Interviewer: The target is a tail assembly chaperone: MFDVTTLSKRYFGLRLTVEADDGKRDIDLEIEPPKLKTMKRLMALSKSGEDENQIDMLTDAMQKLLSKNKSGYKVPRELIEELNFDELQAILEAFLSWIAEVQNQKN

The starting binder is this nanobody, with each chain numbered sequentially: DVQLQESGGGLVQAGGSLRLSCAASGSTDSIFFSGWWRQAPGKEREFVARISWWGYTRLADSVKGRFTISIDSAENTLALQMNRLKPEDTAVYYCFALSFAYYWGQGTQVTVSS

Predicted complex (target, then binder):
């Protein structure tokens, strides 16, 4: 019997550096597979073209995406804003590649 | 589903240039990254270049300064301009698109003779 809940327990591993009261710390996140709503939000980004609004949309989408993790850690917006744009895109690329690999395992 | 069709491969002498094109059709609205990988005989597939939907590029060190990746907005095609070609650039070049899955073209042969 195929169990949908088993699929939802695979995680994408990501390490972020955050500023804490005592200095910088690394946080390891286990990001949940995206729900359809999350995928639709990402699709809207690919249609927007480059402008200031799209940067804010990407920041919001990435914050929400990364905040869906095994430990329940809510990623502060300022942590996302400390990443440079190349790093943010690299995270998205790695996440999308991971999704593509999970789909291949269904075969 | 996204279908990719490559063109522009061929035989060229070392030091010459080629321009590869990749046409995408189907559900292209959700493509976030597209680019090129290559595979030489007896070797594993090797990353060449990719471009994001924002226009940000990343190239392999072995091709930096010689290859340029771009999107031709008039034709909605991905292009790879390859200059100062070397025999070691000989490979089958595969176009890819990344959305929520990888989509691959059929490959186009590039042969660089000395």

Designer: Every structure and outcome here is computed, not measured.

Interviewer: Binder Y56, in CDR2, rests against target F85, D86 and Q89. Y56W: keep or toss, binding-wise?

Designer: Either. Predicted binding is about the same, so the start remains our reference, the best design so far. Tryptophan meets the same residues, and its larger ring seems to add little.

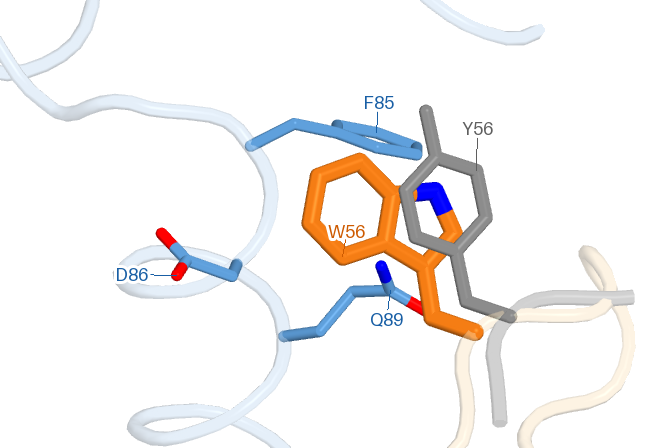
Y56W beside target F85, D86 and Q89, with the old side chain gray, the new one orange and target residues blue. In every panel, a dashed line is a polar contact in that particular model; the text counts only contacts that most of the models share.

Interviewer: Binder S30, in CDR1, touches target M43. Is binding enhanced by S30D?

Designer: No, it is predicted to be essentially unaltered, and serine stays. Aspartate still touches M43, apparently finding no partner for its charge.

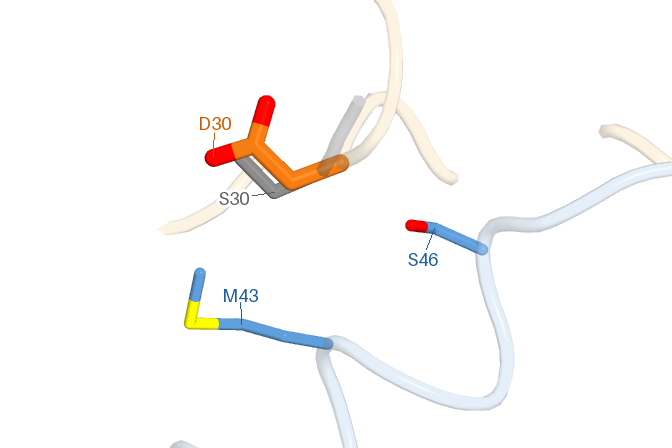
S30D beside target M43 and S46.

Interviewer: In CDR3, binder A101 grazes target A100 and Q103, while binder Y102 lies against target S97 and A100, hydrogen-bonding to the serine. Any binding benefit from S30L/A101P/Y102H?

Designer: None. It's a predicted liability. The binder shifts: L30 meets target M39 and K40, P101 has no lasting contact, and H102 keeps target A100 but trades the S97 bond for one to N104. That trade may hurt, though no edit can be singled out.

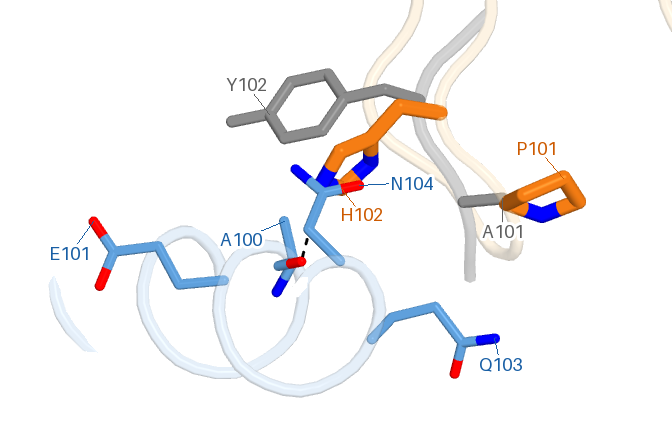
Y102H and A101P near target A100, Q103 and N104, with the old binder laid onto the new pose.

Interviewer: Suppose someone swaps in Y56S, removing the ring against target F85, D86 and Q89. Is that an upgrade?

Designer: Yes, a predicted upgrade, and the new reference. Serine hydrogen-bonds to target D86. Binder W54 takes over from W53 in touching target L92, and binder F32 loses target S46. Since tryptophan makes no difference here, a short polar group probably suits this spot better than bulk.

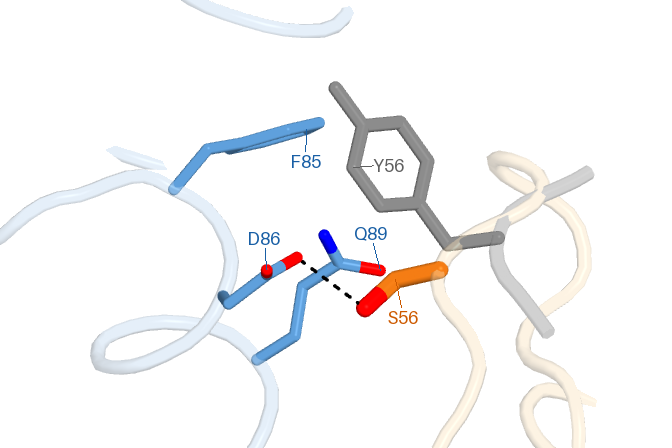
Y56S beside target F85, D86 and Q89.

Interviewer: Binder F32 and F100 share target L42 and L96, with F100 also covering M39 and M43. Binder S56 bonds to target D86. Would you expect F32R/S56P/F100L to destabilise the complex?

Designer: Yes, severely, by prediction. No reliable binding arrangement emerges, so I can't describe new contacts. Putting a charge into a hydrophobic patch while removing two rings is a plausible cause, but proline also removes the serine hydroxyl.

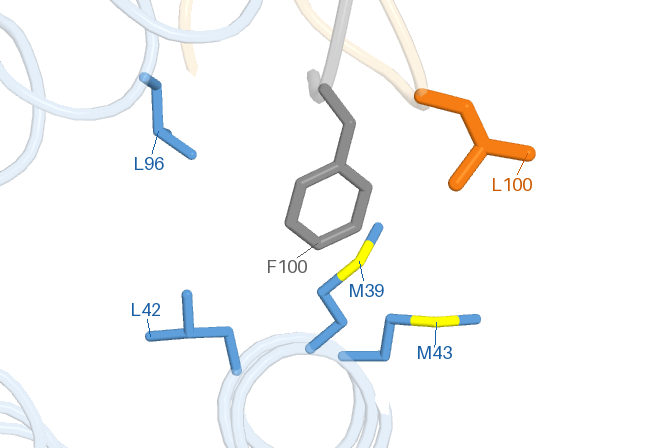
F100L near target M39, L42, M43 and L96, with the variant laid onto the earlier pose.

Interviewer: Take binder F32 alone, against target L42 and L96. F32M: keep or toss?

Designer: Either. Modelled binding hardly moves, and the reference keeps phenylalanine. Methionine holds L96 but loses L42, suggesting that a flexible hydrophobic chain can stand in for this ring.

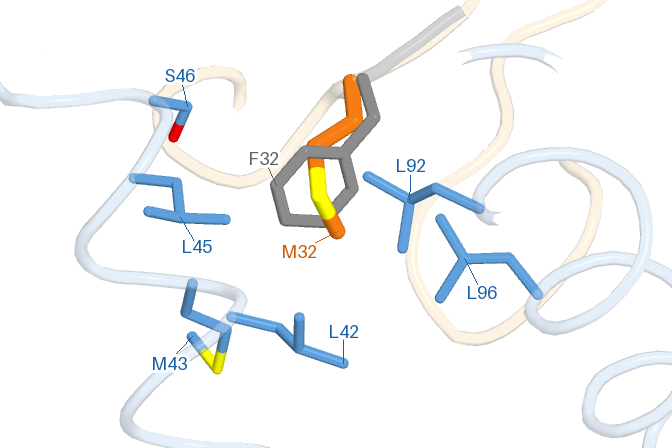
F32M among target L42, S46, L92 and L96.

Interviewer: Binder S30 brushes target M43 and S46, binder R50 forms a salt bridge with target E93, and binder W53 leans on target L45 and S46. Is binding enhanced by S30L/R50T/W53F?

Designer: No, predicted binding is diminished. L30 makes no stable contact, T50 only skims target S97, and F53 adds target Q54. The pose moves, and binder F33 leaves target Q89 and L92. The missing salt bridge may contribute, but this step doesn't isolate it.

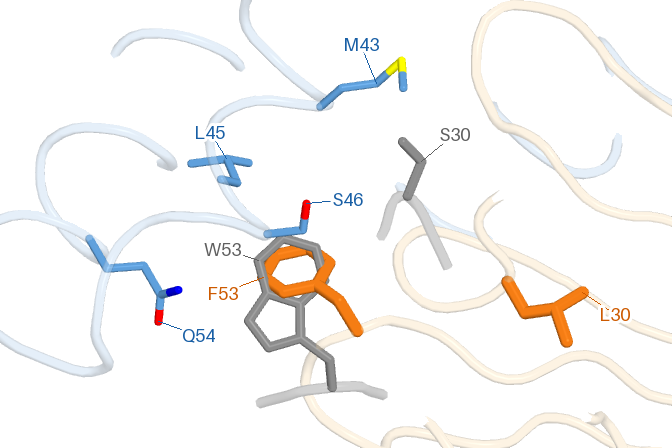
W53F and S30L near target M43, L45, S46 and Q54.

Interviewer: Binder W53 still sits on target L45 and S46, and binder A101 just reaches target A100 and N104. Any benefit from W53I/A101V?

Designer: Yes, a predicted benefit, and both edits enter the reference. I53 keeps only target S46, V101 meets target Q103, and binder F32 regains target S46. Valine's extra reach may help, or the smaller residue at 53 may let the loops settle. Their contributions can't be separated.

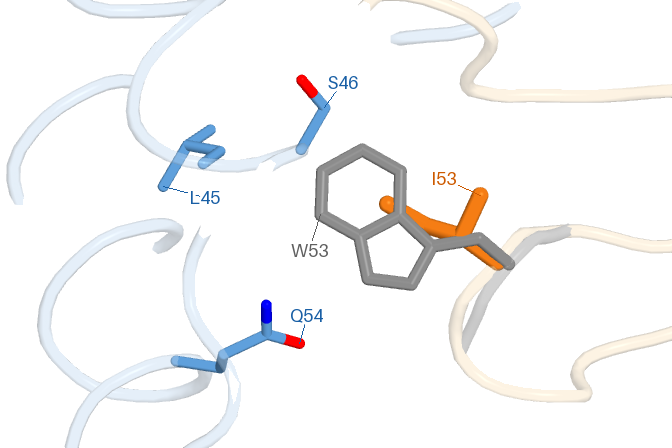
W53I beside target L45, S46 and Q54.

Interviewer: Binder S34, in CDR1, has no consistent contact with the target. Would S34T be an upgrade?

Designer: No, more of a wash in the predictions, so the reference stands. Threonine doesn't engage the target either, which probably explains the indifference.

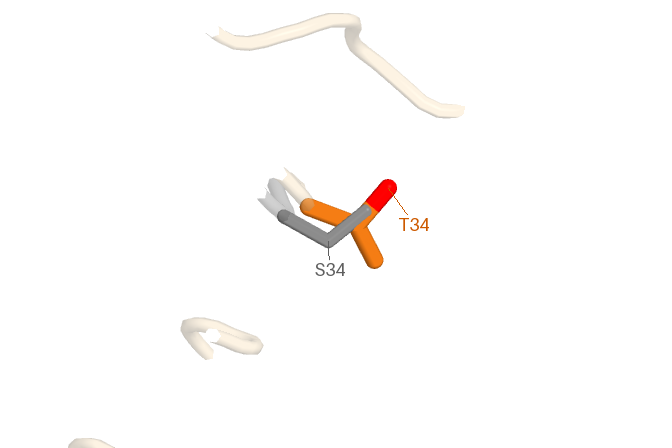
S34T, with no target residue close enough to draw.

Interviewer: Binder F33 lies along a target helix, on Q89, L92, E93 and L96. Would you expect F33K to destabilise the complex?

Designer: Yes, the predicted loss is large. Lysine gains a salt bridge to target E93 and a hydrogen bond to S97, but abandons both leucines. The binder repositions, and its F32 loses target L42 and S46. The polar links apparently can't replace the ring's hydrophobic fit.

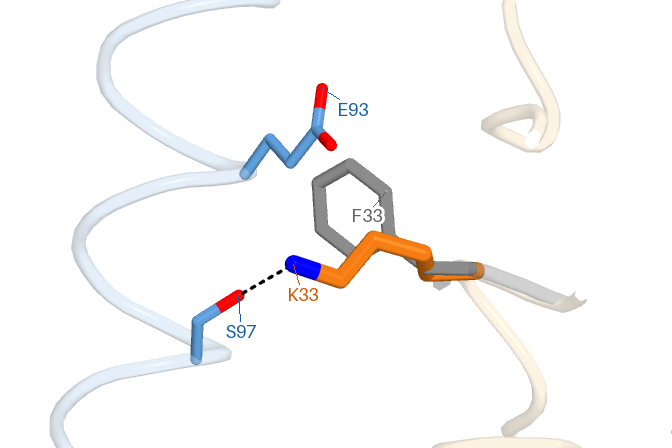
F33K near target E93 and S97, with the old binder laid onto the new pose.

Interviewer: F33W puts a different aromatic on that same stretch of helix. Keep or toss?

Designer: Toss; computed binding worsens sharply. Tryptophan touches the same target residues, while binder R58 loses its salt bridge to target E93. The contacts only partly explain so large a drop. Perhaps the site fits phenylalanine too closely to accept a bigger ring.

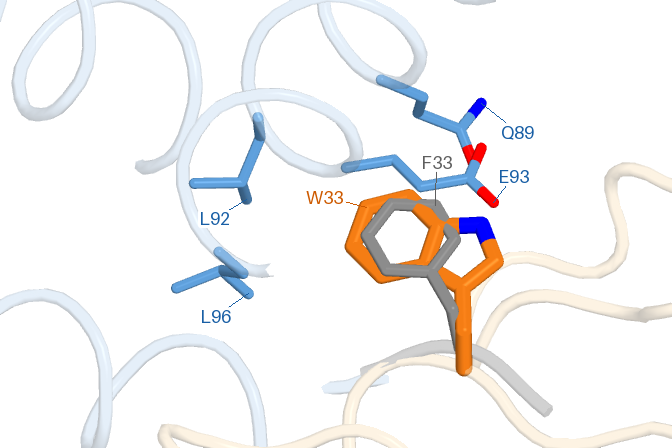
F33W against target Q89, L92, E93 and L96.

Interviewer: Binder S99, in CDR3, has only a glancing contact with target L96. Is binding enhanced by S99L?

Designer: No, it is predicted to be diminished. Leucine merely grazes target M43 and L96. Binder F32 and W54 gain hydrophobic contacts, while binder D29 loses its backbone hydrogen bond to target S46. These mixed changes offer no clear explanation.

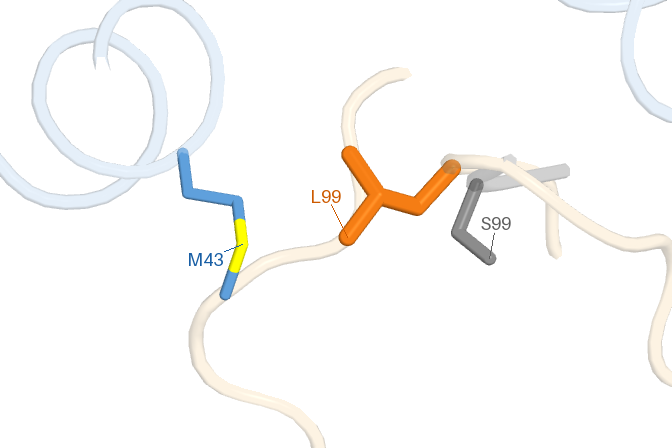
S99L beside target M43.

Interviewer: Binder S56 hydrogen-bonds to target D86. Any benefit from S56I?

Designer: None. It's a modelled liability. Isoleucine touches target F85, D86 and Q89, like the starting tyrosine, but its side chain cannot hydrogen-bond. That supports the idea that a well-placed hydroxyl is worth more here than broad contact.

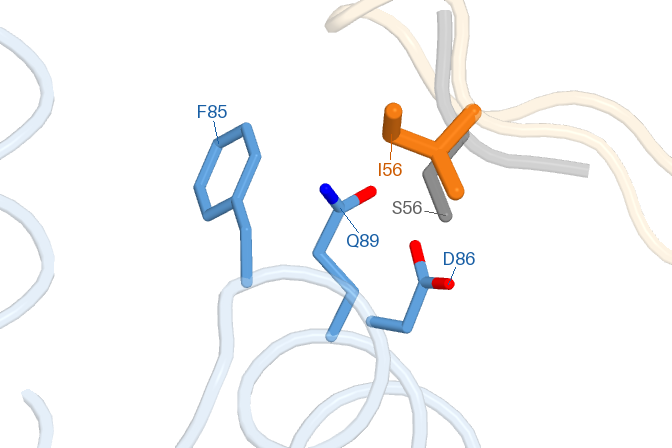
S56I beside target F85, D86 and Q89.

Interviewer: Binder F32 touches target L42, S46 and L96, binder R58 pairs with target E93, and binder F100 covers target M39, L42, M43 and L96. Would F32Y/R58L/F100N be an upgrade?

Designer: No, a steep predicted downgrade, with no trustworthy pose to inspect. The edits bring polar groups to a hydrophobic patch and remove a charge partner for E93. Any of that could contribute.

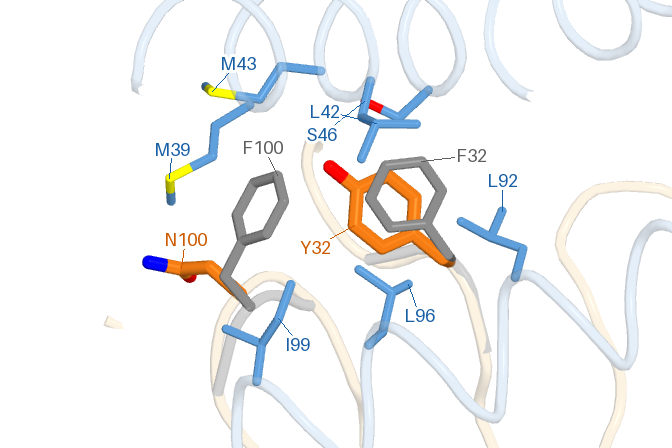
F32Y and F100N near target M39, L42, S46 and L96, with the variant laid onto the earlier pose.

Interviewer: Binder S30 skims target M43 and S46, binder S34 has no regular partner, and binder I53 touches target S46. Would you expect S30G/S34T/I53K to destabilise the complex?

Designer: No, the complex is predicted to be stabilised, and this becomes the reference. The backbone hydrogen bond to target S46 passes from binder D29 to G30. K53 still touches target S46 and bonds to the backbone of L45, while binder F32 adds target L45 and L92. Glycine's flexibility and lysine's long reach may both help. T34 remains out of contact and is neutral alone, so it probably matters least.

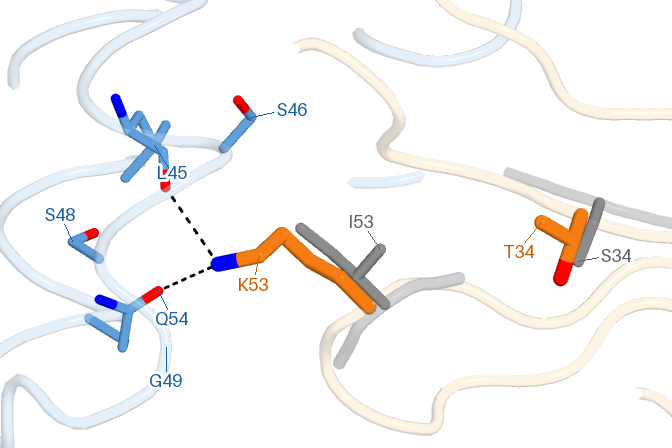
I53K and S34T with target L45, S46 and Q54.

Interviewer: Binder I31 brushes target S46, binder S56 bonds to target D86, and binder F100 now sits among target M39, L42, L96 and I99. I31E/S56G/F100W: keep or toss?

Designer: Toss; predicted binding worsens. E31 finds no steady partner, G56 loses the bond and just grazes target Q89, and W100 exchanges target I99 for M43. Losing the serine hydroxyl is a reasonable suspect, though the added charge or larger ring could also cost something.

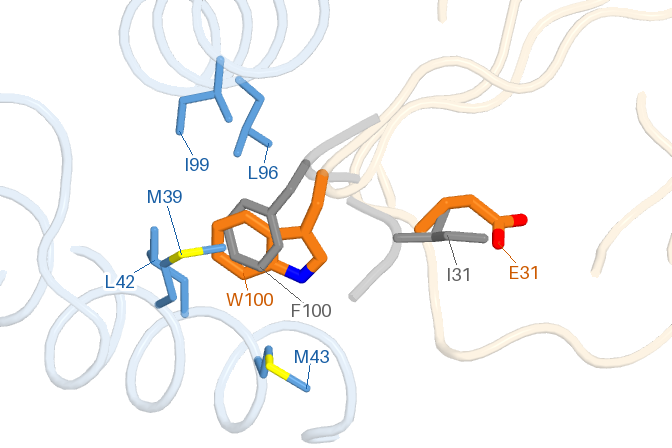
F100W and I31E with target M39, L42, M43, L96 and I99.

Interviewer: With binder F100 in that same hydrophobic cluster, is binding enhanced by F100M alone?

Designer: No, computed binding is diminished. Methionine keeps target M39, L42 and I99 but loses L96, although binder K53 gains a bond to the backbone of target S46. The flat ring probably spans this patch better than a thin chain can.

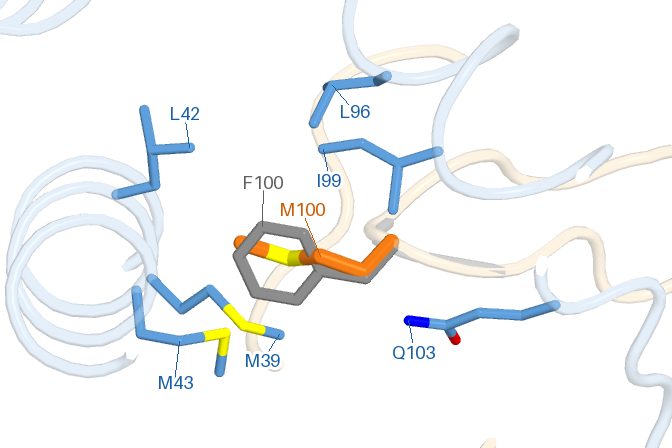
F100M among target M39, L42, L96 and I99.

Interviewer: Binder R50 and S56 engage the target's acidic E93 and D86, respectively. Any benefit from R50G/S56P?

Designer: None. It's a major predicted liability. G50 has no persistent contact, and P56 rests on target F85 and Q89 without the D86 bond. Losing both polar links likely hurts, and glycine and proline may also disturb the backbone.

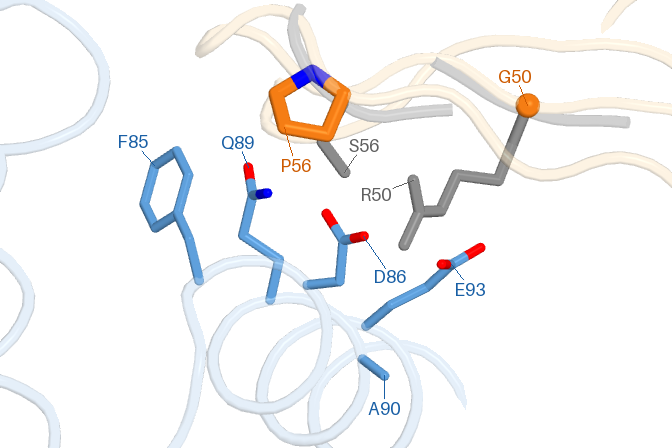
S56P and R50G near target F85, D86, Q89 and E93.

Interviewer: Binder G30 bonds through its backbone to target S46, binder F33 covers target Q89, L92, E93 and L96, and binder R58 pairs with target E93. Suppose someone swaps in G30M/F33L/R58F. An upgrade?

Designer: No, a large predicted downgrade, and the binder can't be placed with confidence. That fits the sensitivity of position 33, but losing the glycine or the salt bridge could matter too.

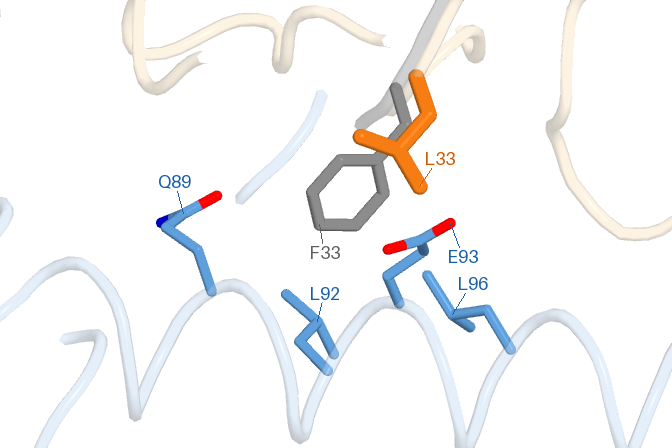
F33L beside target Q89, L92, E93 and L96.

Interviewer: Which design comes out best overall?

Designer: The one carrying S30G/S34T/W53K/Y56S/A101V relative to the start. It is predicted to bind far better, with a confidently modelled interface.

Its sequence is: DVQLQESGGGLVQAGGSLRLSCAASGSTDGIFFTGWWRQAPGKEREFVARISKWGSTRLADSVKGRFTISIDSAENTLALQMNRLKPEDTAVYYCFALSFVYYWGQGTQVTVSS

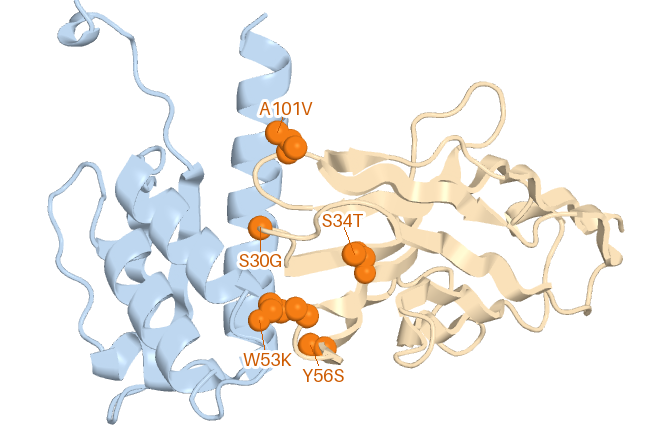
The final complex, with the target pale blue, the binder pale orange and side chains that differ from the start as orange spheres.

Interviewer: What does this target want from a binder?

Designer: The predictions favor hydrophobic cover for the target's helical patch of M39, L42, L45, L92, L96 and I99. Binder position 33 strongly prefers phenylalanine to lysine or tryptophan. Position 100 prefers it to methionine, whereas 32 accepts either. Binder W54 and L98 extend that cover, though neither is varied here.

Around that core, they favor polar partners: binder R50 and R58 for target E93, a small hydroxyl at binder 56 for target D86, and binder S52 and Y102 for target Q89 and S97. Of these, only serine 56 is supported by single edits. Flexible G30 and long, hydrogen-bonding K53 on the binder suit the edge at target L45 and S46, and binder V101 reaches target Q103, though each arrives alongside other edits.

The predictions argue against charged or polar replacements for the core rings, bulk at binder 56 or 99, and giving up the arginines. An added salt bridge is not expected to pay for lost hydrophobic packing at the centre.